The target is a DUF2513 domain-containing protein from Bacillaceae, and the binder is a nanobody. Every structure and binding effect described here was computed, and none was measured in a laboratory, so whether any of these designs binds is unknown. Residues are numbered sequentially along each chain.

Target sequence: MKLNYDCVRSILLELEENLTLNDGVTLYQLKDFETFKEYGYETSVYALTKLIEADFLNGSVSRADNKIDYIGVGSITWDGHQFLDNIRDNAVWSKTKDAVKSLSSVSLSILSNVGESITKKLIGLE

Starting nanobody sequence: QVQLVESGGGLVQAGGSLRLSCAASGSTFGIIVMGWYRQAPGKQRELVAAILDSGRIHYADSVKGRFTLSRDNAKNTVYLQMNSLKPEDTAVYYCNVLLDERYWGQGTQVTVSS

Folding the sequences together gives this model.
């Protein structure tokens, strides 16, 4: 299943708005996110699992009968915040997607590095 | 075409404050970056502070904690509040807007006396 980068960015932005210091969100609440409505359950859940695997989210995934039964997201990690900051700007994100468009597979770490490099060029550091 | 109008420079004693403003007018739809750069005599132009379309702000290390960049989107205007000014801050300060290309203001002199 291919990772949808727009979905990854969208879910992080929406989590940033909905997570609080003491309260996380569960799959029940996540199903009501605009990201889930726009990208669908499978794409959105896949993005969440990859963000947790990459340690950009503090969360857990439980499976029953080889199906995802539960997802809980407690917080965005420090690395997750840095990643989101590198791709949150619309112009940066557009240029980042263009820069990686021809590649067959791009890790979230590569997306972050490309976004950072584009930001430095736009503000005149490189 | 984009036109930039800068104001707020001048002479100030060390430890003092100034507030620069830069208003962008004309074809301003799609501004990517707005910011301030400075050039002291005999030196290259350097970034002071810039704000991206998301509102994310980047500061040069030399001004962090002393300068604050802010933006008024309704007026397409950025403000640079410069506090705790030092003689080393003496330079011509240039507004810059990035759109389809970079647009520069004419510059405003800031002079900090000891």
């Amino acid at each position: 299943m291919k990772l949808n980068y727009d979905c990854v960015r969208s879910i992080l932005l929406e989590l940033e708005e909905n997570l609080t210091l003491n309260d996380g969100v569960t799959l029940y609440q996540l199903k009501d996110f605009e990201t889930f409505k726009e990208y669908g359950y499978e794409t959105s859940v896949y993005a969440l699992t990859k963000l947790i695997e990459a340690d950009f989210l503090n969360g857990s995934v439980s499976r029953a009968d080889n199906k995802i039964d539960y997802i809980g997201v407690g917080s965005i990690t420090w690395d997750g915040h840095q990643f989101l900051d590198n791709i949150r700007d619309n112009a940066v994100w557009s240029k980042t997607k263009d820069a990686v468009k021809s590649l067959s597979s791009v890790s979230l770490s590569i997306l972050s590095n490309v976004g950072e490099s584009i930001t430095k060029k736009l503000i005149g550091l490189e | 075409q984009v036109q930039l109008v800068e104001s707020g420079g001048g002479l100030v004693q060390a430890g003092g404050s100034l507030r620069l403003s830069c208003a962008a007018s004309g074809s301003t739809f799609g501004i990517i970056v707005m910011g301030w750069y400075r050039q002291a005599p005999g030196k290259q132009r350097e970034l002071v502070a810039a704000i991206l379309d998301s509102g994310r702000i980047h500061y040069a290390d030399s001004v962090k904690g002393r300068f604050t960049l802010s933006r008024d989107n309704a007026k397409n205007t950025v403000y640079l509040q410069m506090n705790s000014l030092k003689p080393e801050d003496t330079a011509v300060y240039y507004c810059n807007v990035l759109l389809d290309e970079r647009y520069w203001g004419q510059g405003t002199q800031v002079t900090v006396s000891s």

In the starting model, the nanobody sat across two stretches of the target. One, from Asp85 to Lys95, is largely charged where the binder met it: Asp85, Arg88 and Asp89, with Ala91 beyond. The other, from Thr119 to Leu125, offers the nonpolar side chains of Leu122, Ile123 and Leu125.

Binder CDR2 covered the charged stretch. Asp53 lay close to target Asp89, a like charge, while its side chain hydrogen-bonded to the backbone of Asn90 and Ala91. Ser54 hydrogen-bonded to Asp89 through both backbone and side chain. Arg56 formed a salt bridge with Asp89 and hydrogen bonds to Thr119 and the backbone of Asp85. Leu52, Ala50 and His58 lay against Ile123. In CDR1, Ile32 met Ala91 and Val33 met Leu122 and Ile123. In CDR3, Leu98 covered Leu122, and the Arg102 side chain hydrogen-bonded to the backbone of Lys121 and Leu122. This was the first parent.

### Asp53Asn + Arg56Gln

Asp53Asn + Arg56Gln was a better predicted binder than the parent, and both mutations were carried forward. Asn53 kept a single hydrogen bond, from its backbone to target Asp89. Gln56 still bonded to the backbone of Asp85 and now lay against Arg88, but the salt bridge to Asp89 was gone. Removing the like charge facing Asp89 may have outweighed that loss; the two effects were not separated.

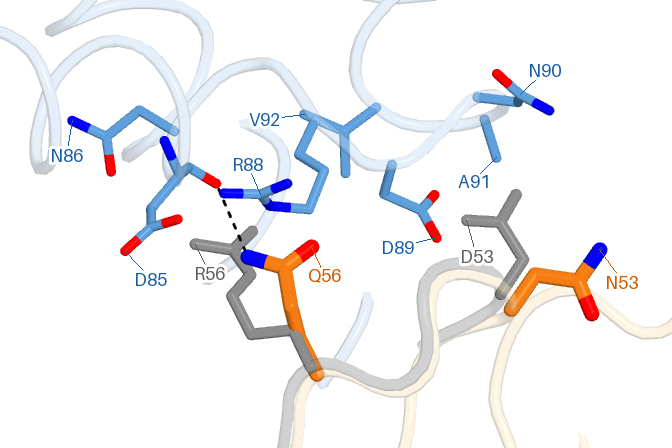
Asp53Asn and Arg56Gln near target residues Asp85, Arg88 and Asp89, with old side chains gray, new ones orange and the target's residues blue. Here and below, any dashes link polar atoms that lie close in one sampled model; some don't hold up in repeat predictions, and the text doesn't count them.

### Val33Met + His58Met

The calculation strongly disfavored Val33Met + His58Met, so the parent stayed. In the parent, Val33 covered target Leu122, and His58 sat against Thr119 and Ile123. The model gave no reliable placement for the variant, leaving the new contacts unknown. Methionine is nonpolar but longer than valine, and it lacks histidine's aromatic ring; either difference may have mattered.

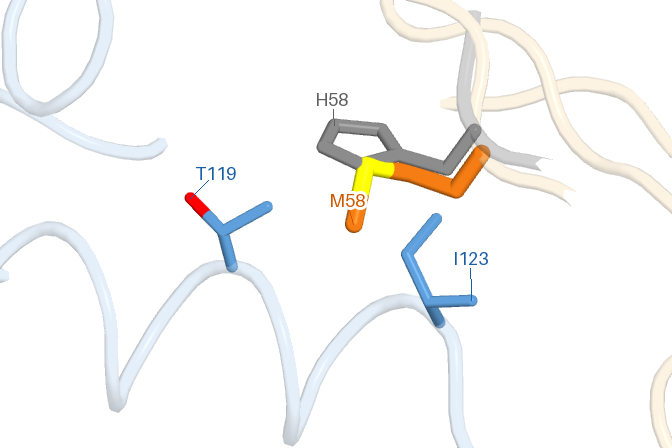
His58Met beside target residues Thr119 and Ile123.

### Val33Ser + Leu98Ala

Val33Ser + Leu98Ala was a far poorer predicted binder, and neither mutation was kept. Both parent side chains rested on target Leu122. Serine is polar and alanine is small, so the pair probably left that leucine with too little nonpolar cover. The modelled pose was uncertain, and the two losses cannot be told apart.

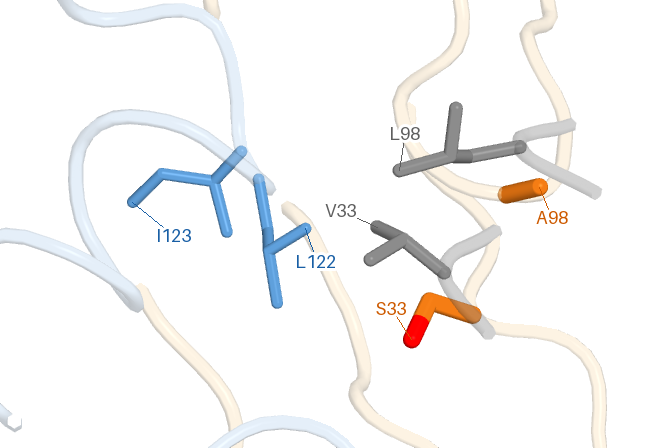
Val33Ser and Leu98Ala near target residues Leu122 and Ile123, with the variant laid onto the parent's pose.

### Ile32Leu + Ser54Pro

Ile32Leu + Ser54Pro was predicted to be strongly deleterious, and the parent was retained. Ile32 had touched target Ala91, while Ser54 had bonded to Asp89 through backbone and side chain. Proline has no hydroxyl, so the side-chain bond could not be kept, a likely part of the problem. No dependable pose emerged to show what replaced it.

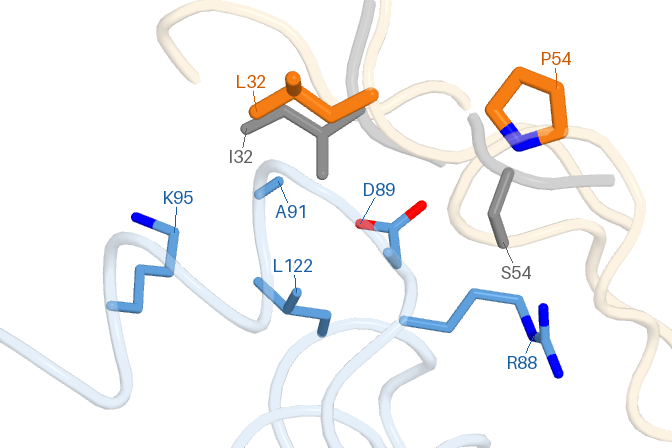
Ile32Leu and Ser54Pro near target residues Arg88, Asp89 and Ala91, with the variant laid onto the parent's pose.

### Ile32Thr + Leu52Met

Ile32Thr + Leu52Met fell far below the parent in predicted binding and was dropped. The direct contacts looked unchanged: Thr32 still met target Ala91, and Met52 still lay on Asp89. The recorded loss was nearby, where framework Tyr37 no longer packed against Ile123. Threonine's greater polarity may have suited Ala91 less well, but the contacts do not fully explain so large a drop.

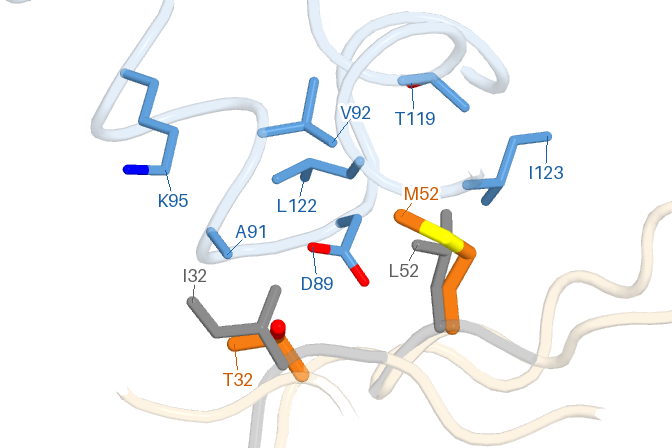
Ile32Thr and Leu52Met near target residues Asp89, Ala91 and Ile123.

### Leu52Ile + Asn53His

With Leu52Ile + Asn53His, the calculation again came out strongly against the change, and the parent stood. Leu52 had lain against target Asp89, and Asn53 had reached the same residue with a backbone hydrogen bond. Histidine is bulkier than asparagine and may have crowded this spot. The variant had no trustworthy pose, so its contacts cannot settle the question.

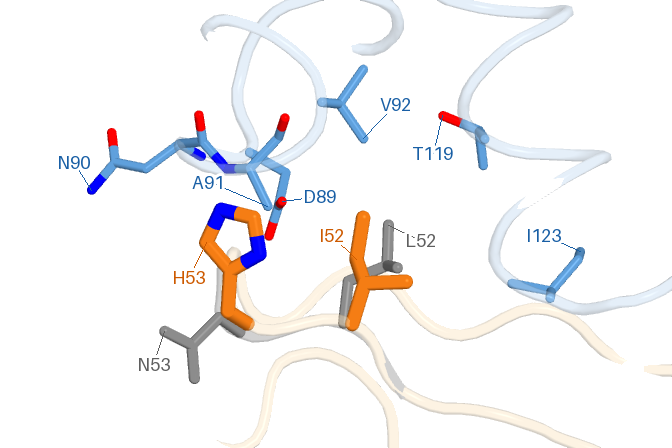
Leu52Ile and Asn53His near target residues Asp89, Asn90 and Ile123, with the variant laid onto the parent's pose.

### Leu52Ser + Ser54Arg

Leu52Ser + Ser54Arg was a much poorer predicted binder, leaving the parent in place. The first mutation replaced a nonpolar side chain with a small polar one. The second put a long, positively charged residue where Ser54 had bonded to target Asp89. Arginine could in principle attract Asp89, but Arg88 is its neighbor, and bulk or like charge there may have cost more. The pose was unresolved.

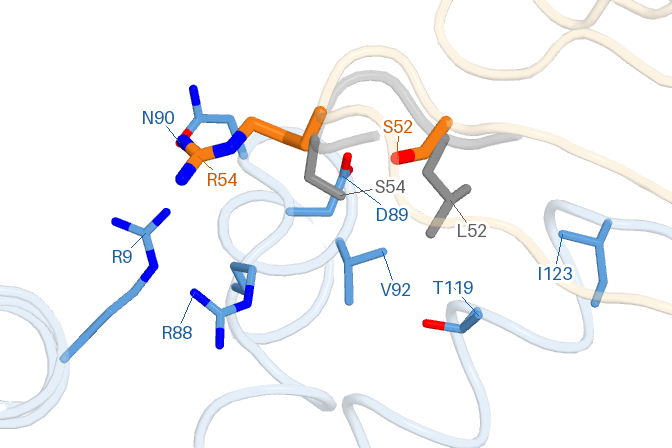
Leu52Ser and Ser54Arg near target residues Arg88, Asp89 and Ile123, with the variant laid onto the parent's pose.

### Ile32Leu + Leu52Ile

Ile32Leu + Leu52Ile was strongly disfavored by the calculation, and the parent was kept. Here the nanobody settled differently on the target: Leu32 met Asp85 instead of Ala91, and Ile52 met Lys120 instead of Asp89. Leucine and isoleucine match in size and polarity, so side-chain shape is the likeliest difference. The contacts show that the pose moved, not why.

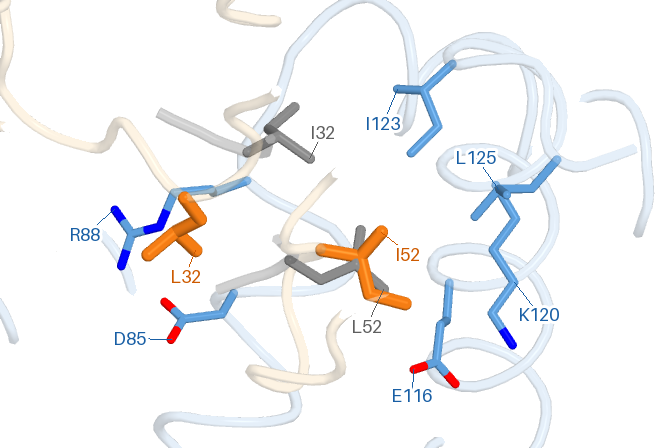
Ile32Leu and Leu52Ile near target residues Asp85, Lys120 and Ile123, with the parent binder laid onto the new pose.

### Ser54Asp + Arg102Asn

Ser54Asp + Arg102Asn was predicted to be highly deleterious, and neither mutation was adopted. Asp54 would have brought a negative charge to target Asp89, where Ser54 had made its hydrogen bonds. Asn102 is shorter than arginine, whose side chain had bonded to the backbone of Lys121 and Leu122. Repulsion and lost reach are both plausible causes, but the pose was too uncertain to divide the blame.

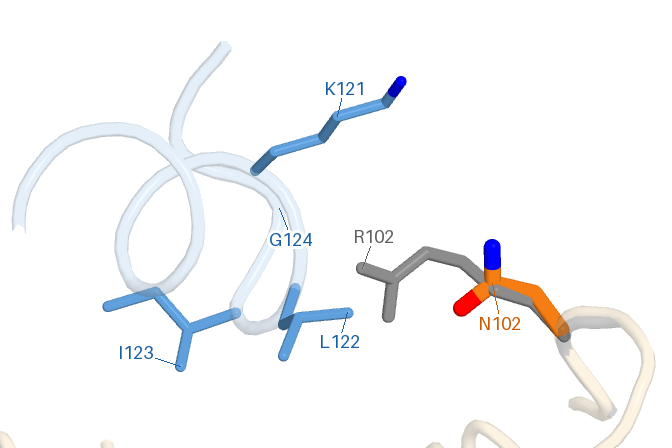
Arg102Asn near target residues Lys121 and Leu122, with the variant laid onto the parent's pose.

### Ala50Asp + Leu52Phe

Ala50Asp + Leu52Phe made a far poorer predicted binder than the parent, which remained. Ala50 had rested on target Ile123, and a charged aspartate is a poor match for that nonpolar side chain. Phe52 stayed nonpolar but was bulkier than the leucine beside Asp89. The charge is the simpler suspect, though no firm pose was available to confirm it.

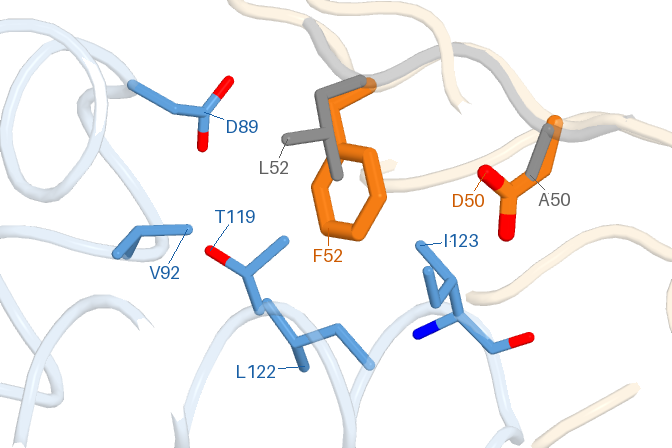
Ala50Asp and Leu52Phe near target residues Asp89, Leu122 and Ile123, with the variant laid onto the parent's pose.

### Val33Ile + Ser54Lys

Val33Ile + Ser54Lys was heavily disfavored by the calculation, so the parent carried on. Ile33 was a modest enlargement of the valine covering target Leu122. Lys54 was a larger departure, replacing the small serine at Asp89 with a long, positive side chain close to Arg88. Size or like charge may have counted against it, but the model left the new arrangement undefined.

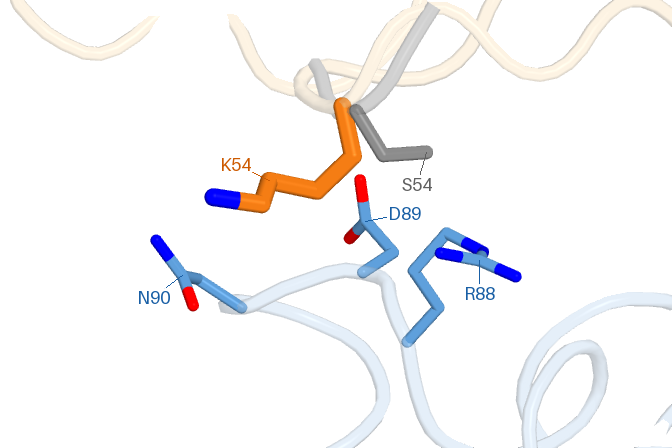
Ser54Lys near target residues Arg88, Asp89 and Asn90, with the variant laid onto the parent's pose.

### Leu52Tyr + Ser54Gly

Leu52Tyr + Ser54Gly was a far poorer predicted binder, and the parent was unchanged. Tyrosine brought a larger, more polar side chain to the place where Leu52 had met target Asp89. Glycine removed Ser54's side chain, and with it the side-chain hydrogen bond to Asp89. That loss is a reasonable partial explanation; the pose could not be relied on for more.

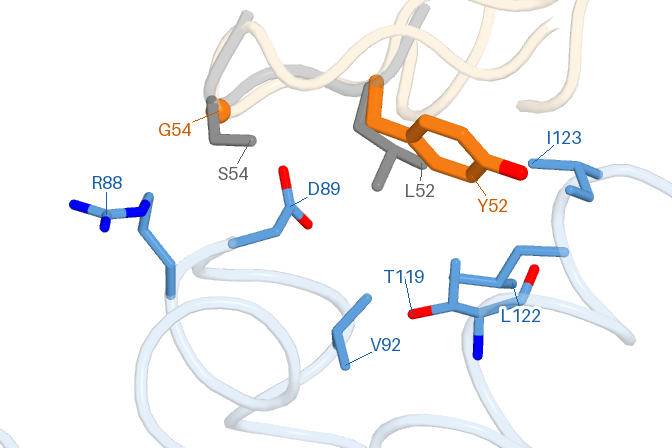
Leu52Tyr and Ser54Gly near target residues Arg88, Asp89 and Ile123, with the variant laid onto the parent's pose.

### Phe29Ser + His58Phe

Phe29Ser + His58Phe was favored by the calculation, a plain improvement, and both mutations entered the new parent. Residue 29 had no steady target contact before or after. Phe58 met the same target residues as His58 had, Thr119 and Ile123. A less polar aromatic ring may suit Ile123 better, but the unchanged contacts do not prove it, and any contribution from Ser29 remains unseparated.

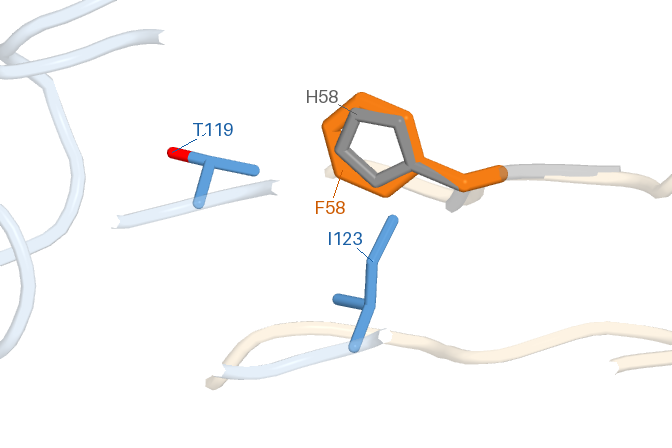
His58Phe beside target residues Thr119 and Ile123.

### Ser54Thr + Arg102Ser

Ser54Thr + Arg102Ser was predicted to bind far less well than the new parent and was set aside. Ser54 had contacted target Arg88 and Asp89, with a backbone hydrogen bond to the latter. Threonine keeps the hydroxyl but adds bulk. Ser102 is much shorter than the arginine that had reached the backbone of Lys121 and Leu122, so lost reach is one likely cause. The pose was unclear.

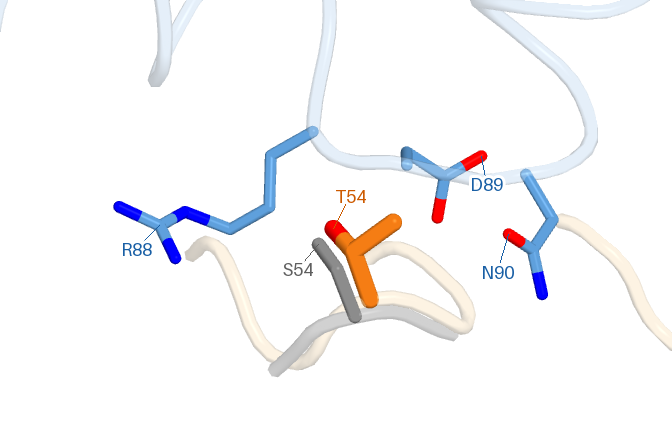
Ser54Thr near target residues Arg88, Asp89 and Asn90, with the variant laid onto the parent's pose.

### Asn53Ser + Phe58Val

The calculation placed Asn53Ser + Phe58Val far behind the parent, and neither mutation was carried forward. Asn53 had made its backbone bond to target Asp89, and Phe58 had covered Thr119 and Ile123. Valine is nonpolar but smaller and not aromatic, so it probably covered less of that surface. The variant's own contacts could not be read with confidence.

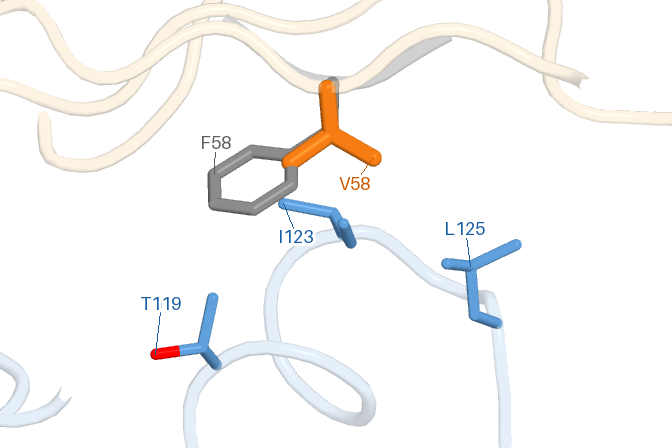
Phe58Val near target residues Thr119, Ile123 and Leu125.

### Leu52Tyr + Arg102Met

Leu52Tyr + Arg102Met was a much poorer predicted binder, and the parent held. Methionine is long but nonpolar, so it could not replace the arginine side chain's hydrogen bonds to the backbone of target Lys121 and Leu122. Tyr52 again put a bulkier, more polar group near Asp89. Either may have contributed; the model offered no settled pose.

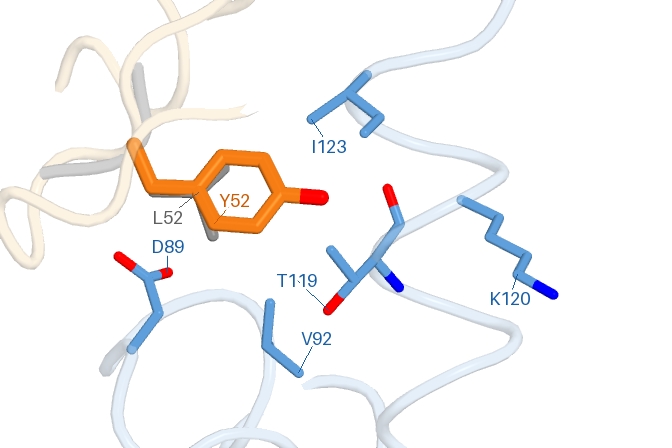
Leu52Tyr near target residues Asp89, Thr119 and Ile123, with the variant laid onto the parent's pose.

### Gln56Arg + Phe58His

Gln56Arg + Phe58His, which restored the starting residues at both positions, was predicted to be strongly deleterious, and the parent was kept. Arg56 still bonded to the backbone of target Asp85 and gained a hydrogen bond to Asn86, but lost Gln56's contact with Arg88. His58 kept Ile123, exchanged Thr119 for Leu125, and was again the more polar ring. Leu52 picked up Thr119. More hydrogen bonding evidently did not mean better predicted binding.

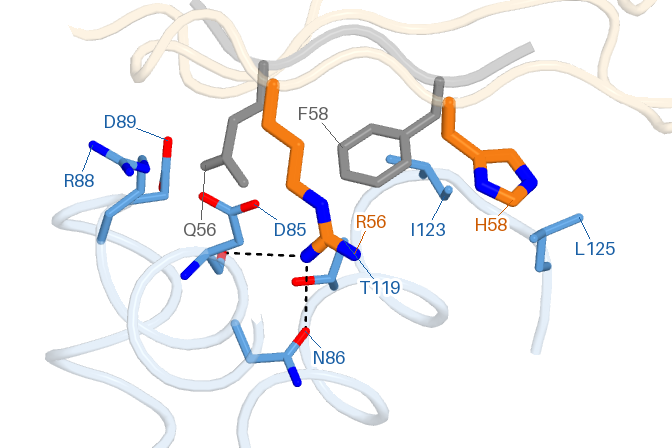
Gln56Arg and Phe58His near target residues Asp85, Arg88, Thr119 and Ile123.

### Asn53Ser + Gln56Arg

Asn53Ser + Gln56Arg was strongly disfavored by the calculation, and the parent stayed as it was. Ser53 bonded to target Asp89 through its side chain rather than its backbone. Arg56 kept its bond to the backbone of Asp85 and lay against Asp85 and Arg88, while Ser54 lost its contact with Arg88. Like charge between Arg56 and Arg88 may have hurt, though the contacts alone do not account for the size of the drop.

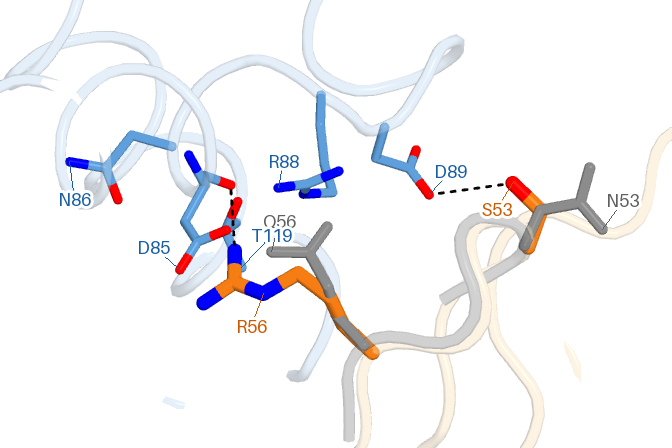
Asn53Ser and Gln56Arg near target residues Asp85, Arg88 and Asp89.

### The overall best and what this target wants

The best design was the parent carrying Phe29Ser, Asp53Asn, Arg56Gln and His58Phe, a far better predicted binder than the starting nanobody.

Final nanobody sequence: QVQLVESGGGLVQAGGSLRLSCAASGSTSGIIVMGWYRQAPGKQRELVAAILNSGQIFYADSVKGRFTLSRDNAKNTVYLQMNSLKPEDTAVYYCNVLLDERYWGQGTQVTVSS

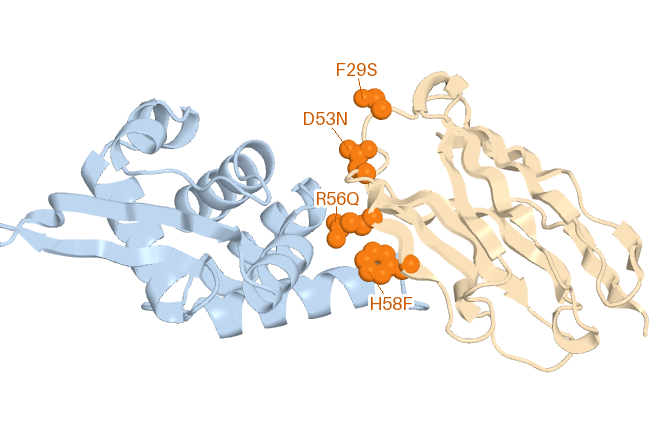
The whole final complex, with the target pale blue, the binder pale orange and the side chains that differ from the start shown as orange spheres.

Against the nonpolar patch at target Leu122 and Ile123, the predictions favor keeping Val33, Ala50 and Leu98 as modest nonpolar side chains, and an aromatic one at 58, with phenylalanine preferred. Polarity, charge or lost bulk here accompanied large predicted losses, but so did the nonpolar swaps at 33, so fit seems to matter too. Ile32, against Ala91, is best left alone.

Around target Asp85, Arg88 and Asp89, the predictions favor uncharged polar side chains: Asn53, Ser54 and Gln56. Being uncharged is not enough, since histidine and serine at 53 fared badly in their pairs. At 54, smaller, larger and charged replacements all failed in company, so serine is the safe choice. Leu52 tolerated none of its replacements, even close relatives. Arg102 should keep its long, hydrogen-bonding side chain for the backbone of Lys121 and Leu122.

These lessons carry one shared doubt: every design changed two positions at once, so no single mutation was isolated. Testing Asp53Asn, Arg56Gln, Phe29Ser and His58Phe one at a time would show which of them the predicted gain depends on.